Q: The target is a bacterial 3-hydroxyacyl-[acyl-carrier-protein] dehydratase: MNWDKEKIKSILPHREPFLFIDEVIEIDGTKKVVAIKNIKDNESFFEGHFPGKPIMPGVLIIEAMAQASIILYYICKPEIAKSHPNYYLGKIKAEFLSPVLPGDKLILETNNVKIIDEAGVVDALAKVGNRIIAKANFVLGIKKSE
The starting design is a 64-residue minibinder: SDLFRRLLFFLKDYLGPGSTIEIETTIDDDGDPSAKVKLRRPNAPNLIIYVDDDGDIEVEEIDN

Predicted structure:
């Protein structure tokens, strides 16, 4: 059931330092995908954010949840996803509740609200252990490459 | 999109615990993208941020 980074890289166009999915650990039909990013002590995004108090930027938590949402889209629409379409974010609503720190295992849970060929609505949840990090709702657009 | 990534990079220091963000992108009649951002923060003024396709930014404070 677990997808490793090689499988993930076959689906996502993102590469280091902007690949925020290390592993997929749960796929529940077309309803849910759960992925992980292990937050290393030496991540480049800690540089300057903030001196003496390293905290993962909230924008990168959003990016991680968005990458996990694309994996959920692939599960739902594998033939379209394999054509490497353009993904764009039409709308995001996000709430941040707790910081992500060096050494954290960031869990990214995505839930299918409504996914069709050209669009997706996904609820996402970021967690570290029992601590809720962030909640988000994404409206994604999917457009074929010309 | 490039607009969205530039916006998130601009906002990276504002999205901590207790904050919320809403982003909506729109396309004008000429096909040019723009974004409207609502930002709420626990210890600072709430903001509406408008970003056009050239990257020009306009910021308004929201009164409570």
């Amino acid at each position: 059931m677990n997808w490793d980074k090689e499988k993930i890289k076959s689906i996502l166009p993102h590469r280091e330092p902007f690949l925020f999915i290390d592993e997929v650990i749960e796929i529940d039909g077309t309803k849910k995908v759960v992925a992980i990013k292990n937050i290393k002590d030496n991540e480049s995004f800690f540089e300057g954010h903030f001196p003496g108090k390293p905290i993962m930027p909230g924008v990168l938590i959003i990016e991680a949840m968005a990458q996990a949402s694309i994996i959920l889209y692939y599960i739902c629409k594998p033939e379209i996803a394999k054509s490497h379409p353009n993904y764009y974010l039409g709308k995001i609503k996000a709430e941040f509740l707790s910081p992500v720190l060096p050494g954290d295992k960031l869990i990214l849970e995505t839930n299918n609200v409504k996914i069709i060929d050209e669009a997706g609505v996904v609820d996402a949840l970021a967690k570290v252990g029992n601590r809720i990090i962030a909640k988000a709702n994404f409206v994604l657009g999917i457009k074929k490459s010309e | 999109s490039d607009l969205f990534r530039r916006l998130l990079f601009f906002l990276k220091d504002y999205l901590g615990p207790g904050s919320t963000i809403e982003i909506e992108t729109t396309i004008d009649d000429d096909g040019d993208p723009s974004a409207k951002v609502k930002l709420r923060r626990p210890n600072a003024p709430n903001l509406i941020i408008y970003v056009d396709d050239d990257g020009d930014i306009e910021v308004e404070e929201i009164d409570n």
How does it sit on the target?

A: Every structure and binding effect here is computed, with nothing measured. The binder's first strand, from Gly18 to Thr25, makes backbone hydrogen bonds with the target strand running from Gly90 to Phe96. On the binder's first helix, Phe4 rests against target Leu89 and Ile92, while Leu8 and Lys12 meet target Val59. In the connecting loop, Leu15 covers target Gly58, Val59 and Phe96, and Pro17 touches target Leu97 and Ser98.

Q: With that as the baseline, what do the binder replacements Arg5→Phe, Leu8→Lys and Ile21→Val do to target engagement?

A: Probably no change, so the baseline stays. Lys8 keeps leucine's contact with target Val59 and adds a salt bridge to Glu63, without evident net gain. Val21 meets target Ala94 as isoleucine does, and position 5 has no lasting contact either way.

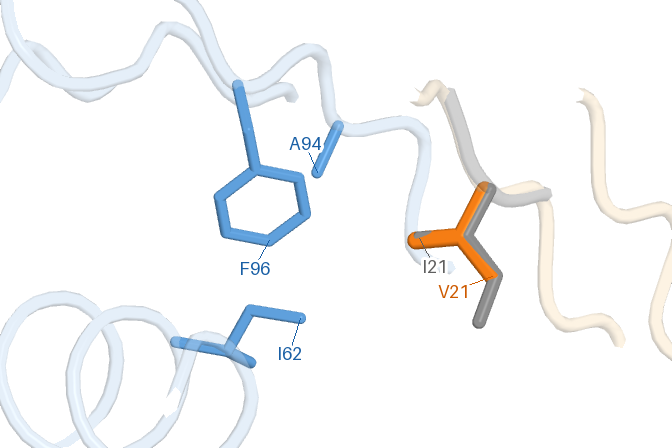
Ile21→Val beside target Ile62, Ala94 and Phe96, with the old side chain gray, the new one orange and target residues blue. The close-ups each come from a single predicted structure, whose polar contacts are dashed; some don't hold up in repeat predictions, and the text doesn't count them.

Q: Would Ile21→Met with Thr25→Ile hurt how the binder sticks?

A: No, likely no real effect, and neither is kept. Met21 loses the packing against target Ala94, while Ile25 trades threonine's side-chain hydrogen bonds to target Leu89 and Gly90 for packing. Both positions keep their backbone pairing, which may explain the tolerance.

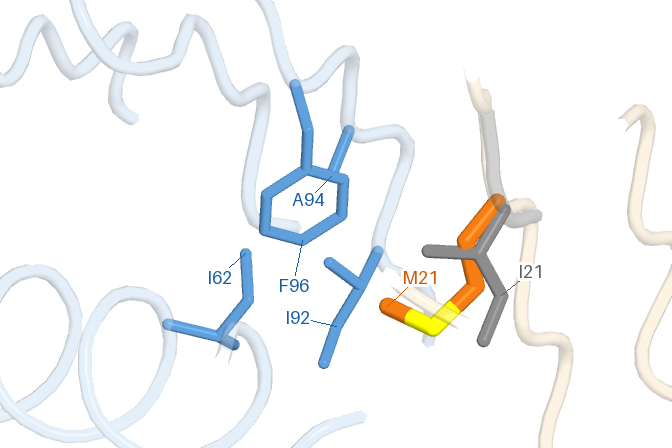
Ile21→Met beside target Ile62, Ile92, Ala94 and Phe96.

Q: Would Phe4→Trp with Ile21→Val strengthen the grip?

A: Yes, it is predicted to, and this mutant becomes the baseline. Trp4 keeps the contacts with target Leu89 and Ile92, reaches Ile62 and hydrogen-bonds to Glu63. Val21 retains only its backbone bond to target Ala94. Binder Leu11 and Asp13 also gain contact with target Val59 and Phe50, respectively. Tryptophan's larger ring and NH donor offer a plausible explanation, though the replacements come together.

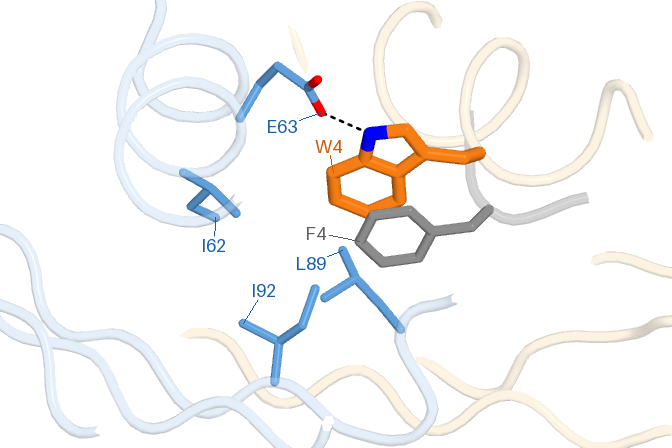
Phe4→Trp among target Ile62, Glu63, Leu89 and Ile92.

Q: What is the expected consequence of Pro17→Tyr, Glu22→Asp and Thr25→His?

A: Decline. It is a large one, with no reliable bound arrangement, so the baseline holds. There, Pro17 touches target Leu97 and Ser98, Glu22 lies against target Lys93, and Thr25 bonds to the target backbone at Leu89 and Gly90. A looser loop or a crowded strand end could upset the pairing.

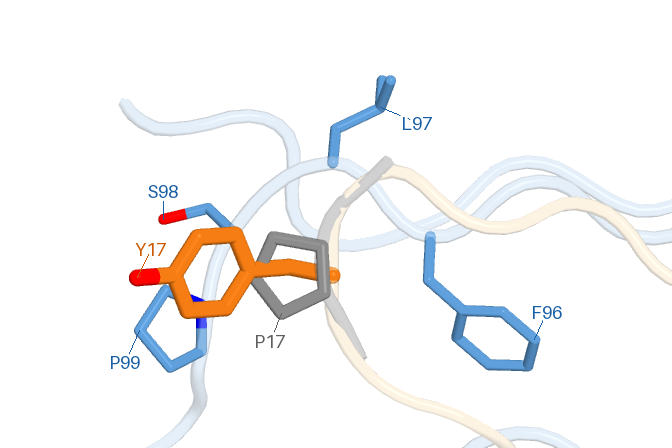
Pro17→Tyr near target Phe96, Leu97, Ser98 and Pro99.

Q: Is the binder worse than the baseline after Leu8→Val, Ile23→Thr and Thr25→Ser?

A: Yes, it is predicted to bind far worse, and the mutant is dropped. In the baseline, Leu8 contacts target Phe18 and Val59, Ile23 lies against target Ile92, and Thr25 bonds to target Leu89 and Gly90. The new contacts are uncertain, but every replacement shrinks a side chain, so lost hydrophobic packing is a reasonable guess.

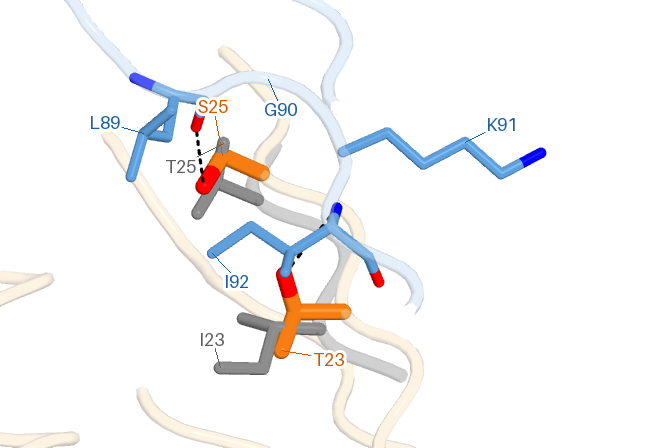
Ile23→Thr and Thr25→Ser along target Leu89, Gly90, Lys91 and Ile92.

Q: Is complex formation favoured or disfavoured by Trp4→Leu with Glu24→Arg?

A: Disfavoured, by prediction, so the baseline stays. Leu4 holds none of tryptophan's contacts with target Ile62, Glu63, Leu89 and Ile92. Arg24 puts a positive charge near target Lys91, which glutamate only grazes. Binder Glu22 gains contact with that lysine, but binder Leu11 and Asp13 lose their target contacts. Lost packing and repulsion may both contribute.

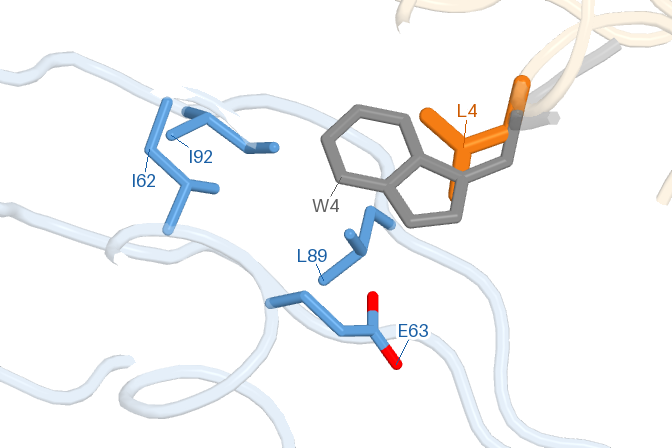
Trp4→Leu among target Ile62, Glu63, Leu89 and Ile92.

Q: What do you predict for target engagement with Thr26→Ile and Glu60→Lys?

A: Probably no change, and neither carries forward. These positions, on the binder's first and fourth strands, make no persistent target contact before or after.

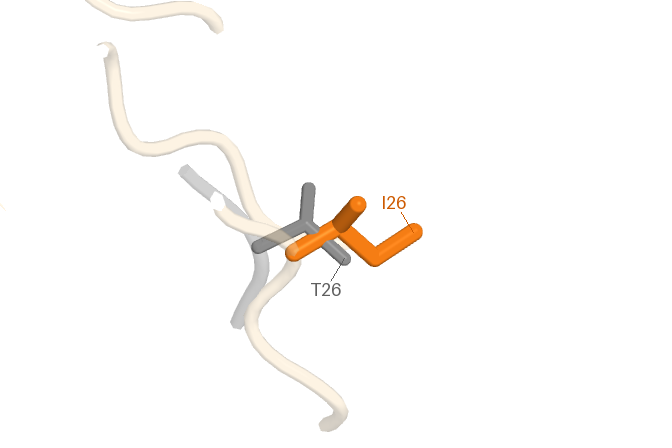
Thr26→Ile, with no target residue close enough to draw.

Q: Would Trp4→Arg with Asp13→Gly hurt binding?

A: Yes, it's predicted to hurt, and the baseline stands. The mutant cannot be placed with confidence. Arginine could in principle pair with target Glu63, but it seems a poor substitute for a broad ring against Ile62, Leu89 and Ile92. Gly13 also removes the side chain from a loop residue touching target Phe50.

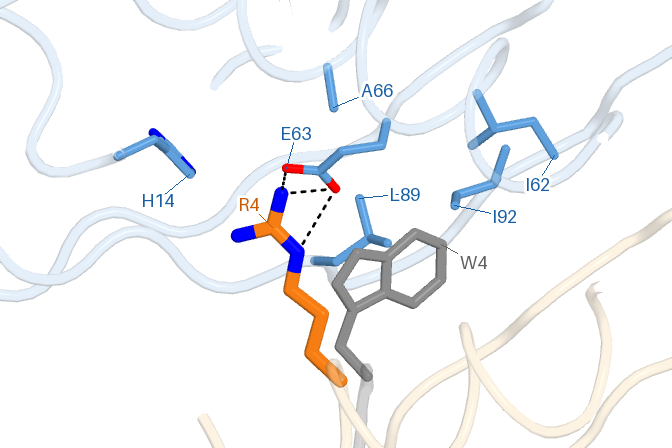
Trp4→Arg near target Ile62, Glu63, Leu89 and Ile92.

Q: Would Leu8→Met, Lys12→Met and Gly16→Pro tighten the hold on the target?

A: Yes, modelled binding strengthens, and all three enter the baseline. Position 8 keeps target Val59 and exchanges Phe18 for Glu63. Position 12 keeps its backbone hydrogen bond to target His49, while its packing shifts from His49 and Pro57 to Pro57 and Leu60. Pro16, like glycine, only brushes target Phe96. Flexible, uncharged methionines may suit this largely nonpolar patch, and proline may stiffen the loop, but their shares are unknown.

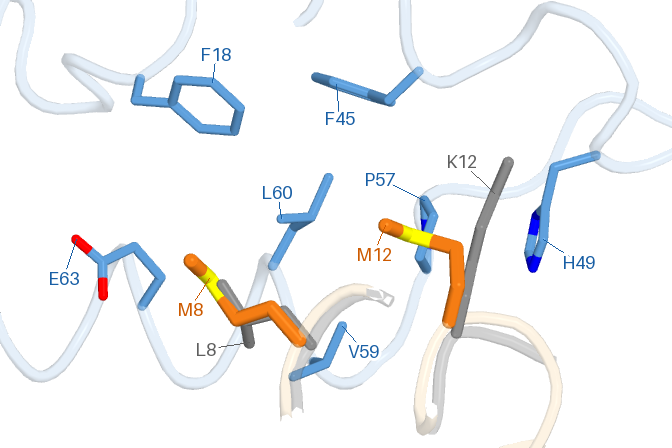
Lys12→Met and Leu8→Met near target Phe18, His49, Pro57, Val59, Leu60 and Glu63.

Q: Give a verdict on the predicted binding effect of Ala44→Arg with Asp56→Arg.

A: None. Neither the binder's loop position 44 nor its strand position 56 engages the target steadily, with or without arginine. The baseline is unchanged.

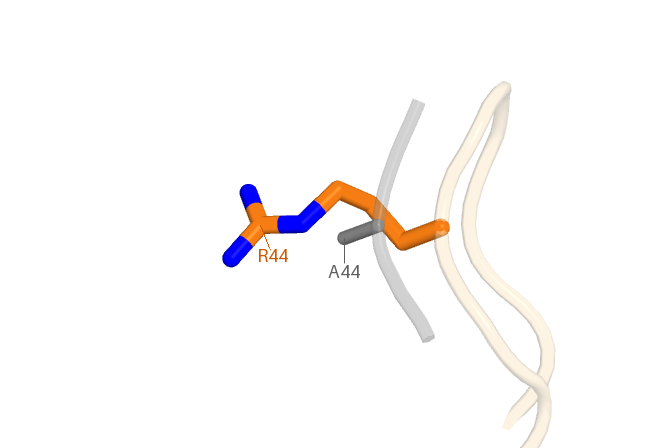
Ala44→Arg, with no target residue within drawing range.

Q: Do Tyr14→Lys and Ala35→Leu leave a worse binder than the baseline?

A: No, it is expected to bind better, and it becomes the baseline. Position 14 in the loop and position 35 on the second strand have no stable target contact in either design. Binder Arg5 newly touches target Phe18, but the contacts do not clearly explain the gain.

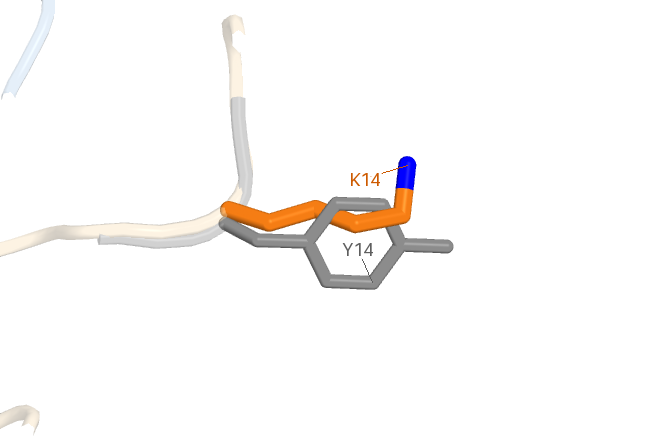
Tyr14→Lys, with no target residue near enough to show.

Q: Do Val21→Leu, Glu24→Thr and Thr25→Ser favour or disfavour the complex?

A: They disfavour it in the predictions and are discarded. Leu21 keeps the backbone bond to target Ala94, and Thr24 still only skims target Gly90 and Lys91. Ser25 preserves the bonds to target Leu89 and Gly90 and adds packing against Gly90. Such similar strand contacts leave the decline unexplained.

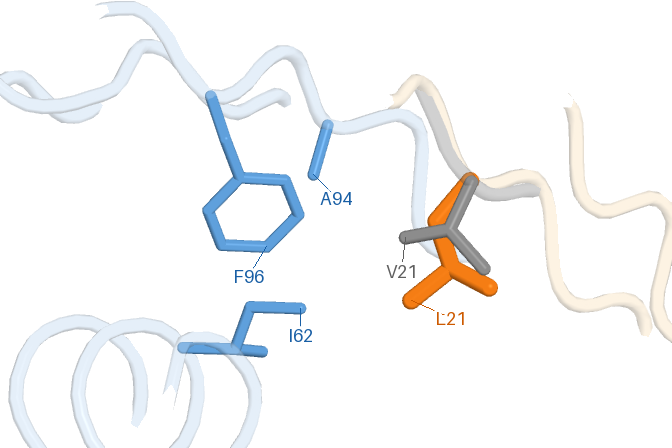
Val21→Leu beside target Ile62, Ala94 and Phe96.

Q: What happens to engagement with Leu15→Lys and Glu22→Leu?

A: Probably much weaker engagement, with no trustworthy bound structure, so the baseline remains. Leu15 sits against target Gly58, Val59 and Phe96, where burying a charge would likely be costly. Leu22 also removes a negative charge beside target Lys93, so either replacement could matter.

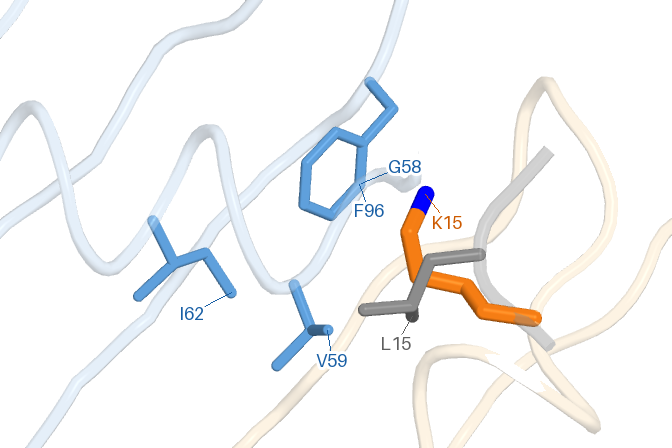
Leu15→Lys, laid onto the baseline's pose, near target Gly58, Val59, Ile62 and Phe96.

Q: Would Thr20→Ser with Ala44→Arg hurt how it sticks?

A: No, likely no real effect, and neither is adopted. Ser20 lies against target Glu95 as threonine does, suggesting the methyl group is dispensable. Position 44 stays out of contact, while binder Ile23 picks up target Leu89.

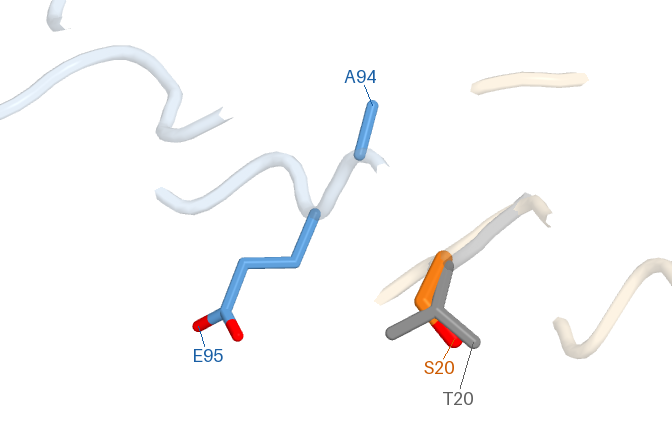
Thr20→Ser beside target Ala94 and Glu95.

Q: Would Trp4→Asn, Leu15→His and Glu24→Leu strengthen the grip?

A: No, the predicted grip weakens greatly, and the baseline stays. No dependable placement emerges. Baseline Trp4 contacts target Val59, Ile62, Glu63 and Leu89, and Leu15 covers target Gly58, Val59 and Phe96, whereas Glu24 hardly reaches the target. Making both hydrophobic residues more polar is the likeliest cause.

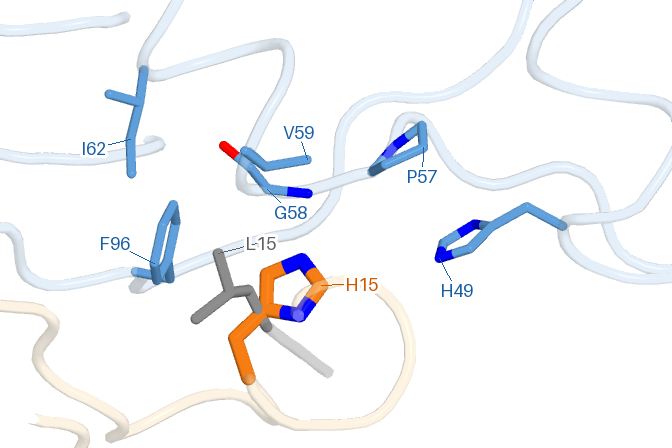
Leu15→His near target Gly58, Val59, Ile62 and Phe96.

Q: Which word describes the computed effect of Met12→Lys with Pro17→Trp?

A: Decline. The drop is large, and neither is kept. Lys12 returns to packing against target His49 and Pro57, giving up Leu60. Trp17 touches target Leu97, Ser98 and Pro99, as proline does. Binder Asp13 loses target Phe50, though binder Val21 and Ile23 gain packing against target Ala94 and Leu89. Since earlier baselines accommodate Lys12, losing proline's rigidity may be part of the cost.

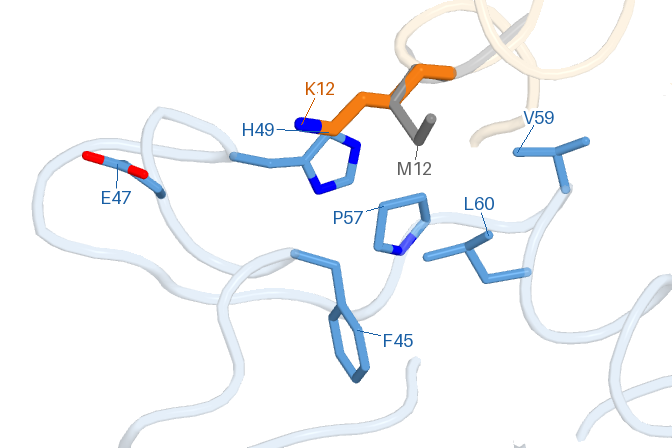
Met12→Lys near target His49, Pro57, Val59 and Leu60.

Q: Is binding worse than the baseline's after Asp2→Asn and Asp53→Pro?

A: No, it is predicted to be better, making this the baseline. Both replacements remove negative charge from binder loops, but neither position holds a target contact before or after, and binder Arg5 loses target Phe18. The contacts do not account for the improvement.

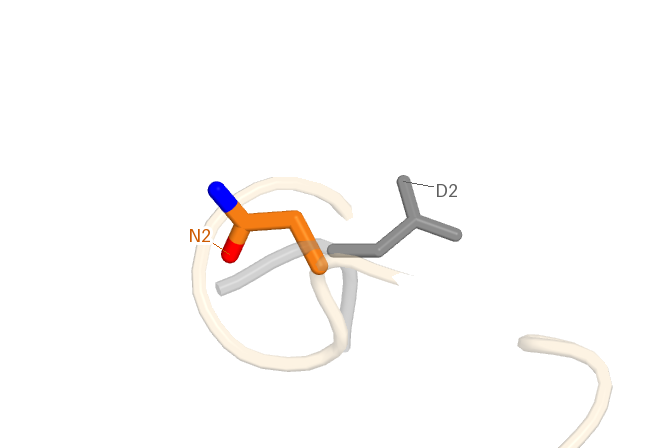
Asp2→Asn, with no target residue close enough to appear.

Q: Is complex formation favoured or disfavoured by Leu11→Phe with Glu24→Arg?

A: Strongly disfavoured, as modelled, so both are left out. Phe11 touches target Val59 as leucine does, though its bulk may fit the helix face less well. Arg24 presses against the like-charged target Lys91, which glutamate scarcely meets, and binder Val21 gains packing against target Ala94. Both mutants carrying Arg24 decline, suggesting repulsion without isolating it.

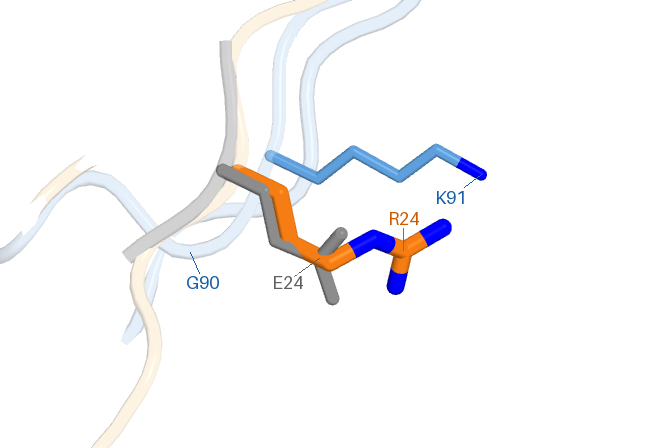
Glu24→Arg beside target Gly90 and Lys91.

Q: Which design comes out best overall?

A: The current baseline, which is predicted to bind far better than the start and has a confidently modelled interface. It carries Asp2→Asn, Phe4→Trp, Leu8→Met, Lys12→Met, Tyr14→Lys, Gly16→Pro, Ile21→Val, Ala35→Leu and Asp53→Pro.
Its sequence is: SNLWRRLMFFLMDKLPPGSTVEIETTIDDDGDPSLKVKLRRPNAPNLIIYVDPDGDIEVEEIDN

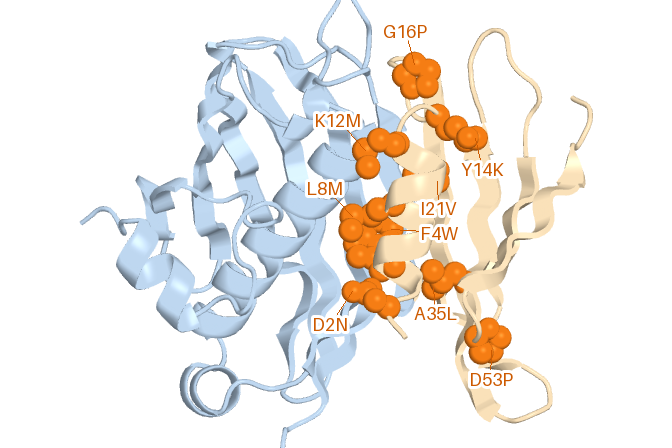
The whole final complex, with the target pale blue, the binder pale orange and side chains that differ from the start as orange spheres.

Q: What does this target want from a binder?

A: The predictions favour a strand paired with target Gly90 to Phe96, through the backbones of binder positions 18, 19, 21, 23 and 25, with hydrophobic Ile23 against target Ile92. Beside it, they favour a nonpolar helix face. Binder Trp4 supplies a broad ring for target Val59 and Ile62 and a donor for Glu63. Binder Met8, Leu11 and Met12, with Leu15 in the loop, surround target Val59, while binder Pro17 rests against target Ser98 and Pro99.

They argue against smaller or charged residues at binder position 4, polar ones at 15, aromatics replacing Pro17, and positive charge facing target Lys91. Each preference is an inference from replacements made in combination, and some predicted gains involve positions that have no steady contact with the target.